# A nanobody against a Hyphomicrobiales carrier domain

A phenylalanine is the lone aromatic residue in a largely hydrophobic site on this carrier domain-containing protein from Hyphomicrobiales. All structures and binding outcomes here come from computation, not measurement.

Target sequence: MQQAEVQQAGASTGAAVEAGVADVVRRIAAQHDVRTEIGPNDSLVDCGMTSMAMVDLMLAIEAAFDVTIPQRELTPTNFQSIASLSALVARL

Starting nanobody: QVQLQESGGGLVQPGGSLRLSCAASGTDISDDDLGWYRQAPGKERELVASIEIDGDTNYAESVEGRFTISRDNVKNTLYLQMNSLKPEDTAMYYCRDYEYWSWGQGTQVTVSS

Co-folded model of the target and the binder:
Amino acid sequence: MQQAEVQQAGASTGAAVEAGVADVVRRIAAQHDVRTEIGPNDSLVDCGMTSMAMVDLMLAIEAAFDVTIPQRELTPTNFQSIASLSALVARL
Amino acid sequence: QVQLQESGGGLVQPGGSLRLSCAASGTDISDDDLGWYRQAPGKERELVASIEIDGDTNYAESVEGRFTISRDNVKNTLYLQMNSLKPEDTAMYYCRDYEYWSWGQGTQVTVSS
């Protein structure tokens, strides 16, 4: 992990990852009629993201970042918020 | 342990039909939202069809009118009836129970003249 732990390089990389994740989250939220005013630590479930929306989000993240999320990382904890999902993406 | 096993894929000519099955174990699908997804080579996995607990269905625009999602709660099995198949329907097909966070191995559908 290089974001918060390596401030010089990590700050730029971490900000880009979080901005990208936030953008994807808000697009999926809009597609599912969930409000797009979502802070980094807001619970996505509490914002109204359904289980179907979470699958759409999972697939959109893989496409946007050109990654494959291992099955053991597909968890409610990792998908709790923009921040937790950003941390997952950063370590893939 | 919840497991979903897709089957029913194969090689078919354009215009043909296939019925995909998804046998579930470790859960009762009658109370779950369910879906079919597909992934063509080099493409993102995409939603094909979904069916909600209350029986409401949704379809990708590219398959609407040709594909039908259904479930058999007695057999604990989800189905996808695929008619008027086109080469662009060629993909690995996956079923999904939205209460659980995993994918199965899928079943291959190949539409080729």

Numbering is sequential along each chain, not by an antibody scheme. Every substitution is in the binder, and each step is compared with the baseline, the best design so far.

Initially, the binder's CDR3 residues Y98 and W101 rest against the target. Its framework adds Y37 against target V55 and L59, E44 against A63, and R45 against L59. Binder W103 touches target V55 and M58 and makes a backbone hydrogen bond to Q71.

## CDR3 and the hydrophobic face

Step 1 combines D28T, Y98F and E99D. Y98 lies against target S51, M52 and V55, while D28 in CDR1 and E99 in CDR3 make no stable contact. The predicted effect is strongly negative, with no reliable binding pose. Losing the tyrosine hydroxyl is one possible cause.

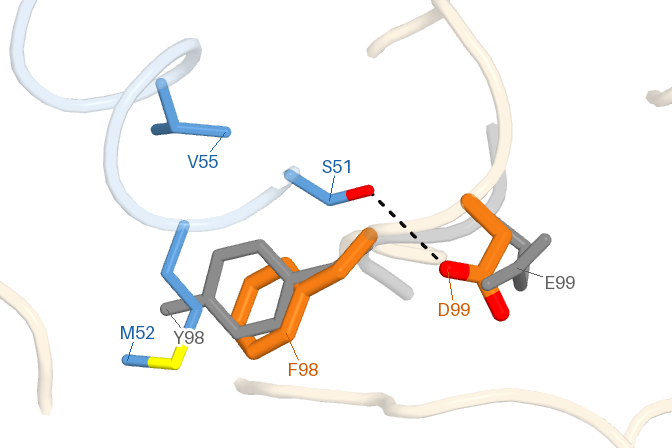
Y98F and E99D near target S51, M52 and V55, with old side chains gray, new ones orange and target residues blue. In every panel, a dashed line is a polar contact in that particular model; the description keeps to bonds found in a majority of the models.

Step 2 makes S50Q, W101F and S102A. W101 spans target M54, M58, L74, T75, P76 and F79. S50 in CDR2 grazes target M52, and S102 in CDR3 grazes Q71. The set is predicted to be very damaging, and the pose becomes uncertain. Phenylalanine lacks tryptophan's breadth and polar NH, either of which might matter.

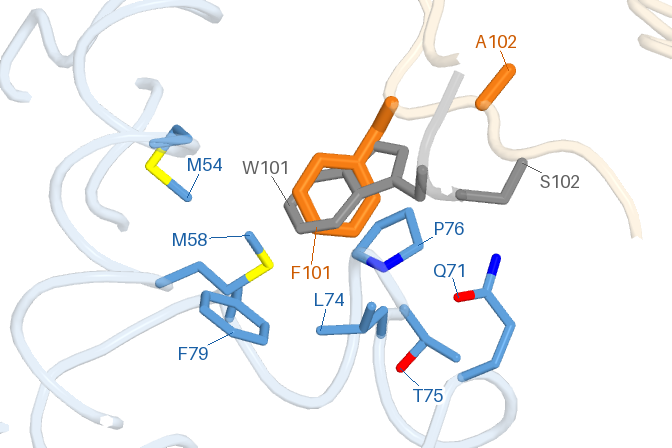
W101F and S102A with target M54, M58, Q71 and F79.

Step 3 brings R96D, Y98I and S102N. R96 in CDR3 brushes target V55 and M58, beside the patch under Y98, and S102 brushes Q71. The predicted effect is sharply negative, with no dependable pose. A carboxylate probably suits these nonpolar neighbours poorly, and isoleucine offers no flat ring.

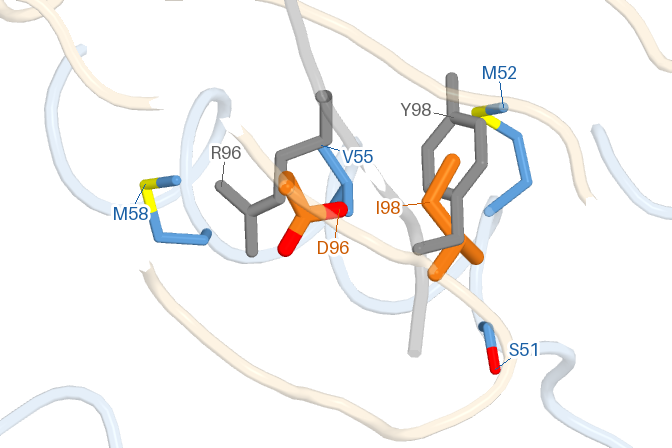
Y98I and R96D with target S51, M52, V55 and M58.

Step 4 pairs S50V with Y98R, changing two residues that touch target M52, the serine only lightly. This is predicted to be highly damaging, leaving the docking unresolved. Arginine may be a poor substitute for a ring against methionine and valine.

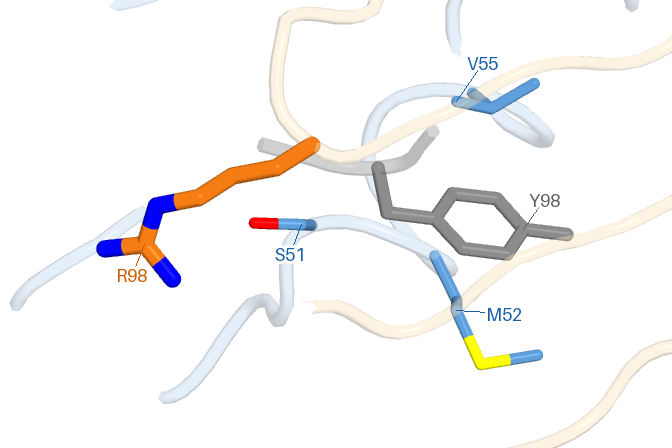
Y98R, overlaid on the baseline pose, with target S51, M52 and V55.

Step 5 takes Y98F and E99D alone, with only Y98 starting in steady contact, against target S51, M52 and V55. The predicted effect is strongly negative and no clear pose emerges, so the loss in step 1 does not require D28T.

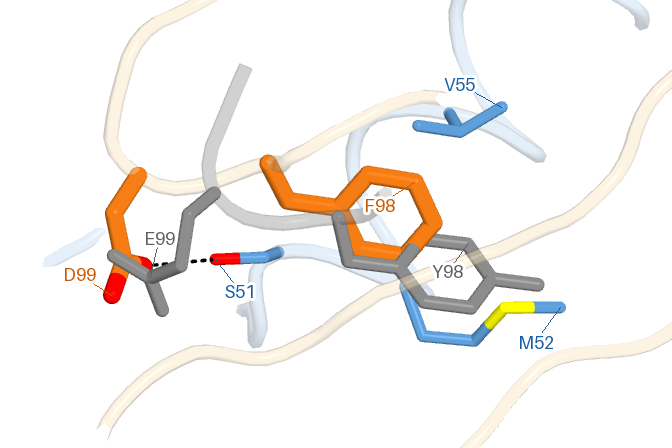
Y98F and E99D beside target S51, M52 and V55.

Step 6 introduces S50Q, Y98W and S102H, replacing the tyrosine over target S51, M52 and V55 and the serines skimming M52 and Q71. The trio is predicted to be very damaging, with no trustworthy pose. All three side chains grow, so crowding is plausible.

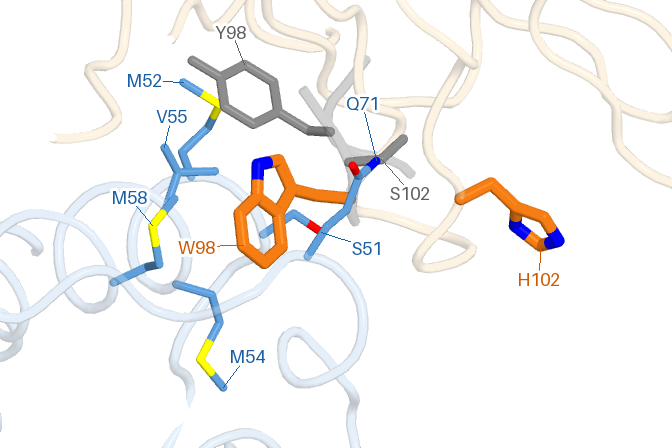
Y98W and S102H with target S51, M52, V55 and Q71.

Step 7 couples Y98F, on that same patch, with I29V at a CDR1 position lacking stable contact. The predicted effect is heavily negative, and the pose is unsettled. Y98F now fares badly without E99D, which points toward the hydroxyl, although no modelled hydrogen bond explains its role.

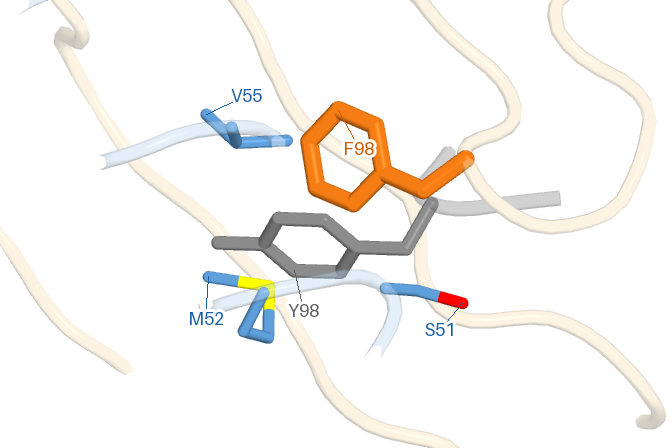
Y98F with target S51, M52 and V55.

Step 8 applies R96V, Y98L and W101T. R96 skims target V55 and M58, while the two aromatics cover much of the surface from S51 to F79. The combination is predicted to be severely damaging, without a credible pose. Smaller side chains probably leave too much of this hydrophobic surface uncovered.

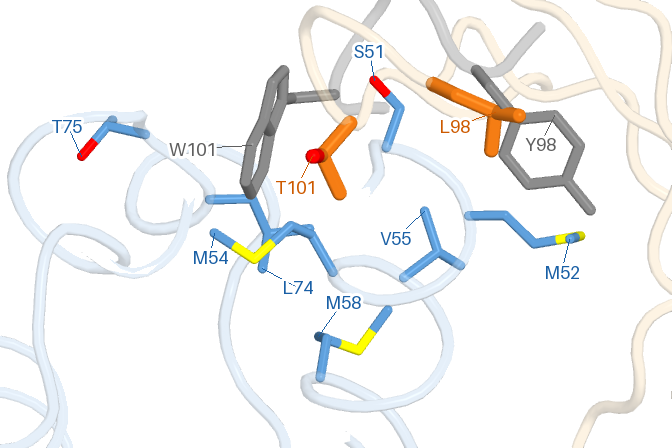
W101T and Y98L with target M52, M54, V55, M58 and L74.

Step 9 makes S50G, W101R and S102I, altering the light contacts with target M52 and Q71 and the broad one around M58 and F79. The predicted effect is strongly negative, with no convincing pose. Burying a charge on that nonpolar patch would likely be costly. The starting design remains the baseline.

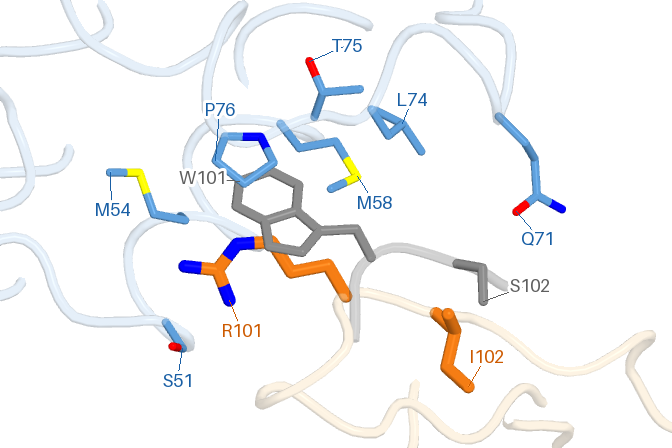
W101R and S102I, overlaid on the baseline pose, with target M54, M58, Q71 and L74.

## The Q71 edge and surrounding loops

Step 10 combines T57I in CDR2 with Y100R and S102Y in CDR3. Of the old residues, only S102 reaches the target, grazing Q71. The predicted effect is positive, and all three are carried forward. Y102 now lies against target Q71, while I57 and R100 make no stable contact. The added packing could help, but so could indirect effects on the loops.

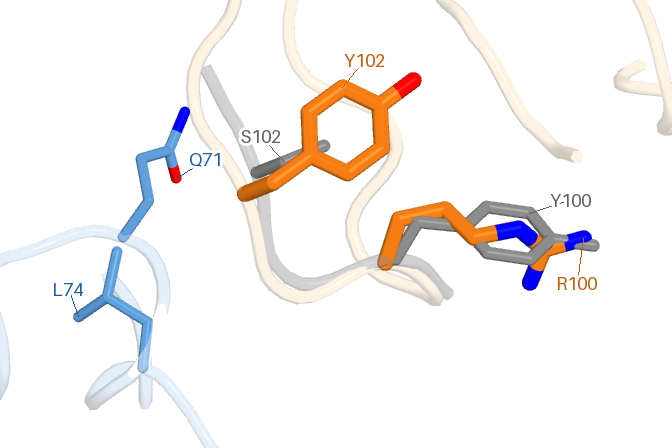
S102Y and Y100R with target Q71 and L74.

Step 11 tests Y98R and Y102T, removing the rings against target S51, M52 and V55 and against Q71. The pair is predicted to be very damaging, and no reliable pose remains. As in step 4, arginine at 98 is a likely culprit.

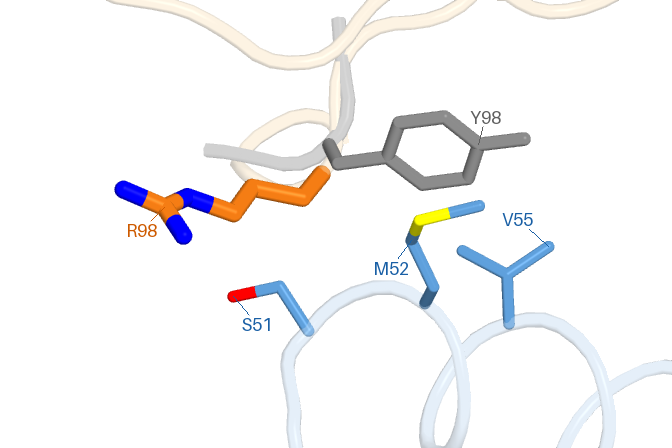
Y98R, overlaid on the baseline pose, with target S51, M52 and V55.

Step 12 makes D28T, I53T and Y102S. D28 and the CDR2 residue I53 have no steady contact, while Y102 leans on target Q71. These are predicted to be tolerated, with essentially no change, and the baseline stands. S102 only brushes Q71 and neither threonine engages the target, suggesting that the ring at 102 is dispensable and may not explain step 10.

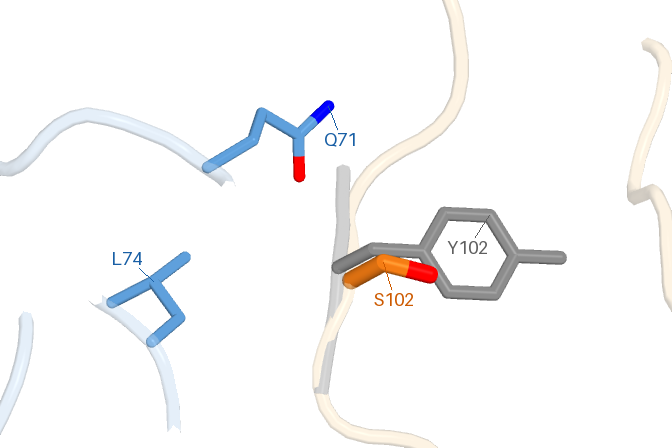
Y102S with target Q71 and L74.

Step 13 pairs Y98F with Y102L, changing the tyrosines on the target V55 patch and at Q71. The predicted effect is strongly negative, with the pose undetermined. Since position 102 can accept serine, suspicion falls mainly on Y98F.

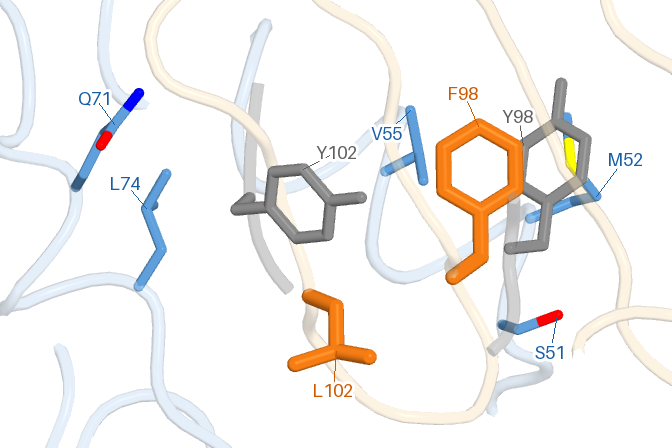
Y98F and Y102L with target S51, M52, V55 and Q71.

Step 14 brings D28T, D56T and E99D. Neither D28 nor the CDR2 residue D56 has stable contact, and E99 now grazes target S51. The set is predicted to be damaging and is dropped. D99 still grazes S51 and the threonines stay out of contact, so the contacts do not explain the loss.

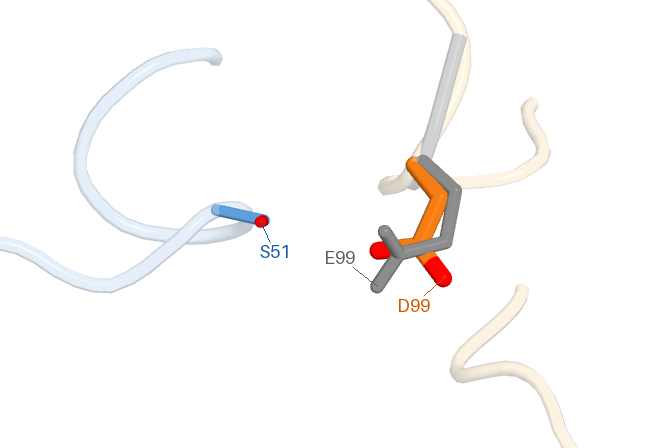
E99D with target S51.

## Around the target's methionines

Step 15 makes R96Y and W101Y. R96 skims target V55 and M58, and W101 covers M54, M58, L74, T75, P76 and F79. The predicted effect is strongly positive, and the pair joins the baseline. Y96 settles against target V55 and M58, while Y101 keeps L74, T75, P76 and F79 but releases both methionines. Binder Y37 also loses target L59, and binder E44 loses A63. Trading a charge for a ring over nonpolar side chains plausibly outweighs these losses, though neither substitution is tested alone.

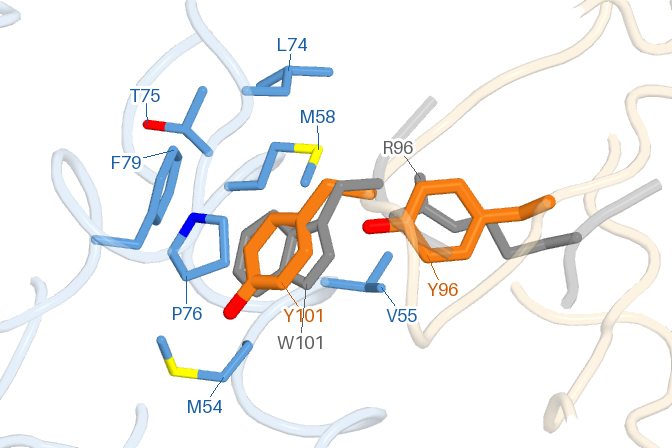
W101Y and R96Y with target M54, V55, M58, L74 and F79.

Step 16 applies S50G, Y96L and Y98T. S50 brushes target M52, Y96 covers V55 and M58, and Y98 covers S51, M52 and V55. This is predicted to be highly damaging, with no dependable pose. Removing both rings probably strips the packing around V55.

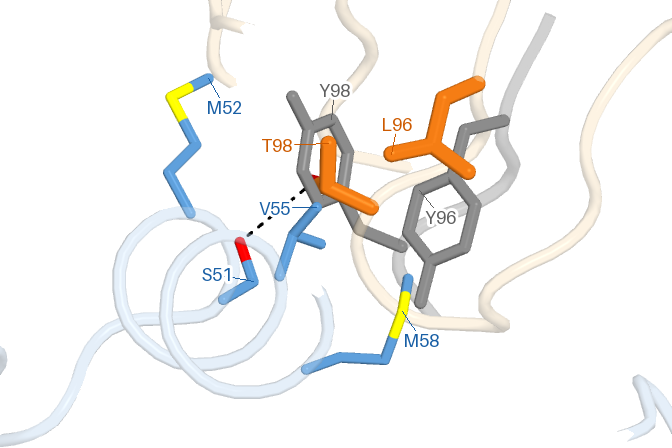
Y98T and Y96L with target S51, M52, V55 and M58.

Step 17 combines E52H, D56T and Y101W. Binder E52 and D56 in CDR2 have no stable contact, while Y101 touches target L74, T75, P76 and F79. The set is predicted to be advantageous and is kept. Binder H52 meets target M52, W101 regains M54 and M58, and T56 stays out of contact. Fuller coverage of the methionines is the likely benefit, though the credit cannot be divided.

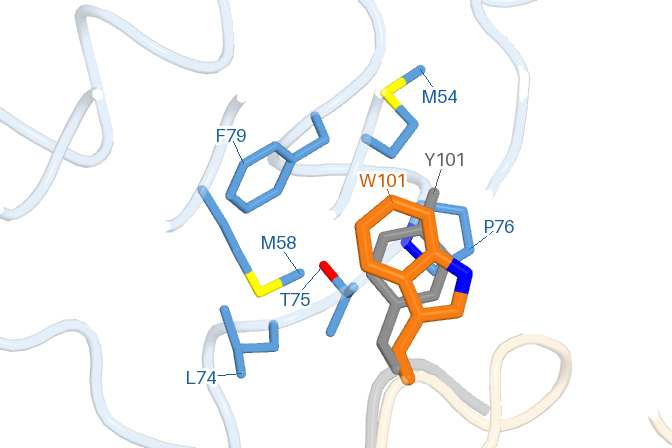
Y101W with target M54, M58, L74, T75, P76 and F79.

## The whole interface

Step 17 gives the best design, predicted to bind far better than the start, with a confidently modelled interface. It carries E52H, D56T, T57I, R96Y, Y100R and S102Y. Binder E44 touches target A63 again, and Y96 keeps V55 but no longer covers M58.

Final nanobody: QVQLQESGGGLVQPGGSLRLSCAASGTDISDDDLGWYRQAPGKERELVASIHIDGTINYAESVEGRFTISRDNVKNTLYLQMNSLKPEDTAMYYCYDYERWYWGQGTQVTVSS

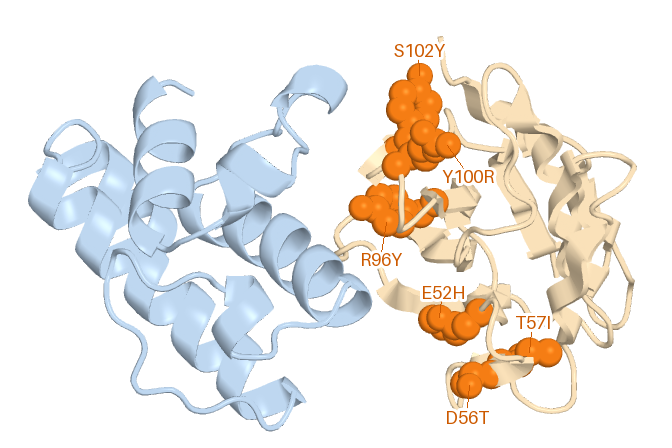
The final complex, with the target pale blue, the binder pale orange and side chains that differ from the start as orange spheres.

The predictions favor aromatic side chains over the target's methionines and V55. Binder position 98 appears to need tyrosine against target S51, M52 and V55: every variant replacing it loses its pose, although each has other substitutions too. Position 101 favors tryptophan, which bridges target M54, M58 and the L74–F79 stretch, with tyrosine also workable. Tyrosine at 96 and histidine at 52 extend the coverage in the improved designs, while position 102 accepts tyrosine or serine. Framework Y37, E44, R45 and W103 are never varied and supply the remaining contacts.

The predictions argue against replacing Y98, even with phenylalanine, and against phenylalanine, threonine or arginine at 101. More tentatively, they disfavor aspartate at 96 or 99 and substitutions at S50, all seen only in combinations that fare worse.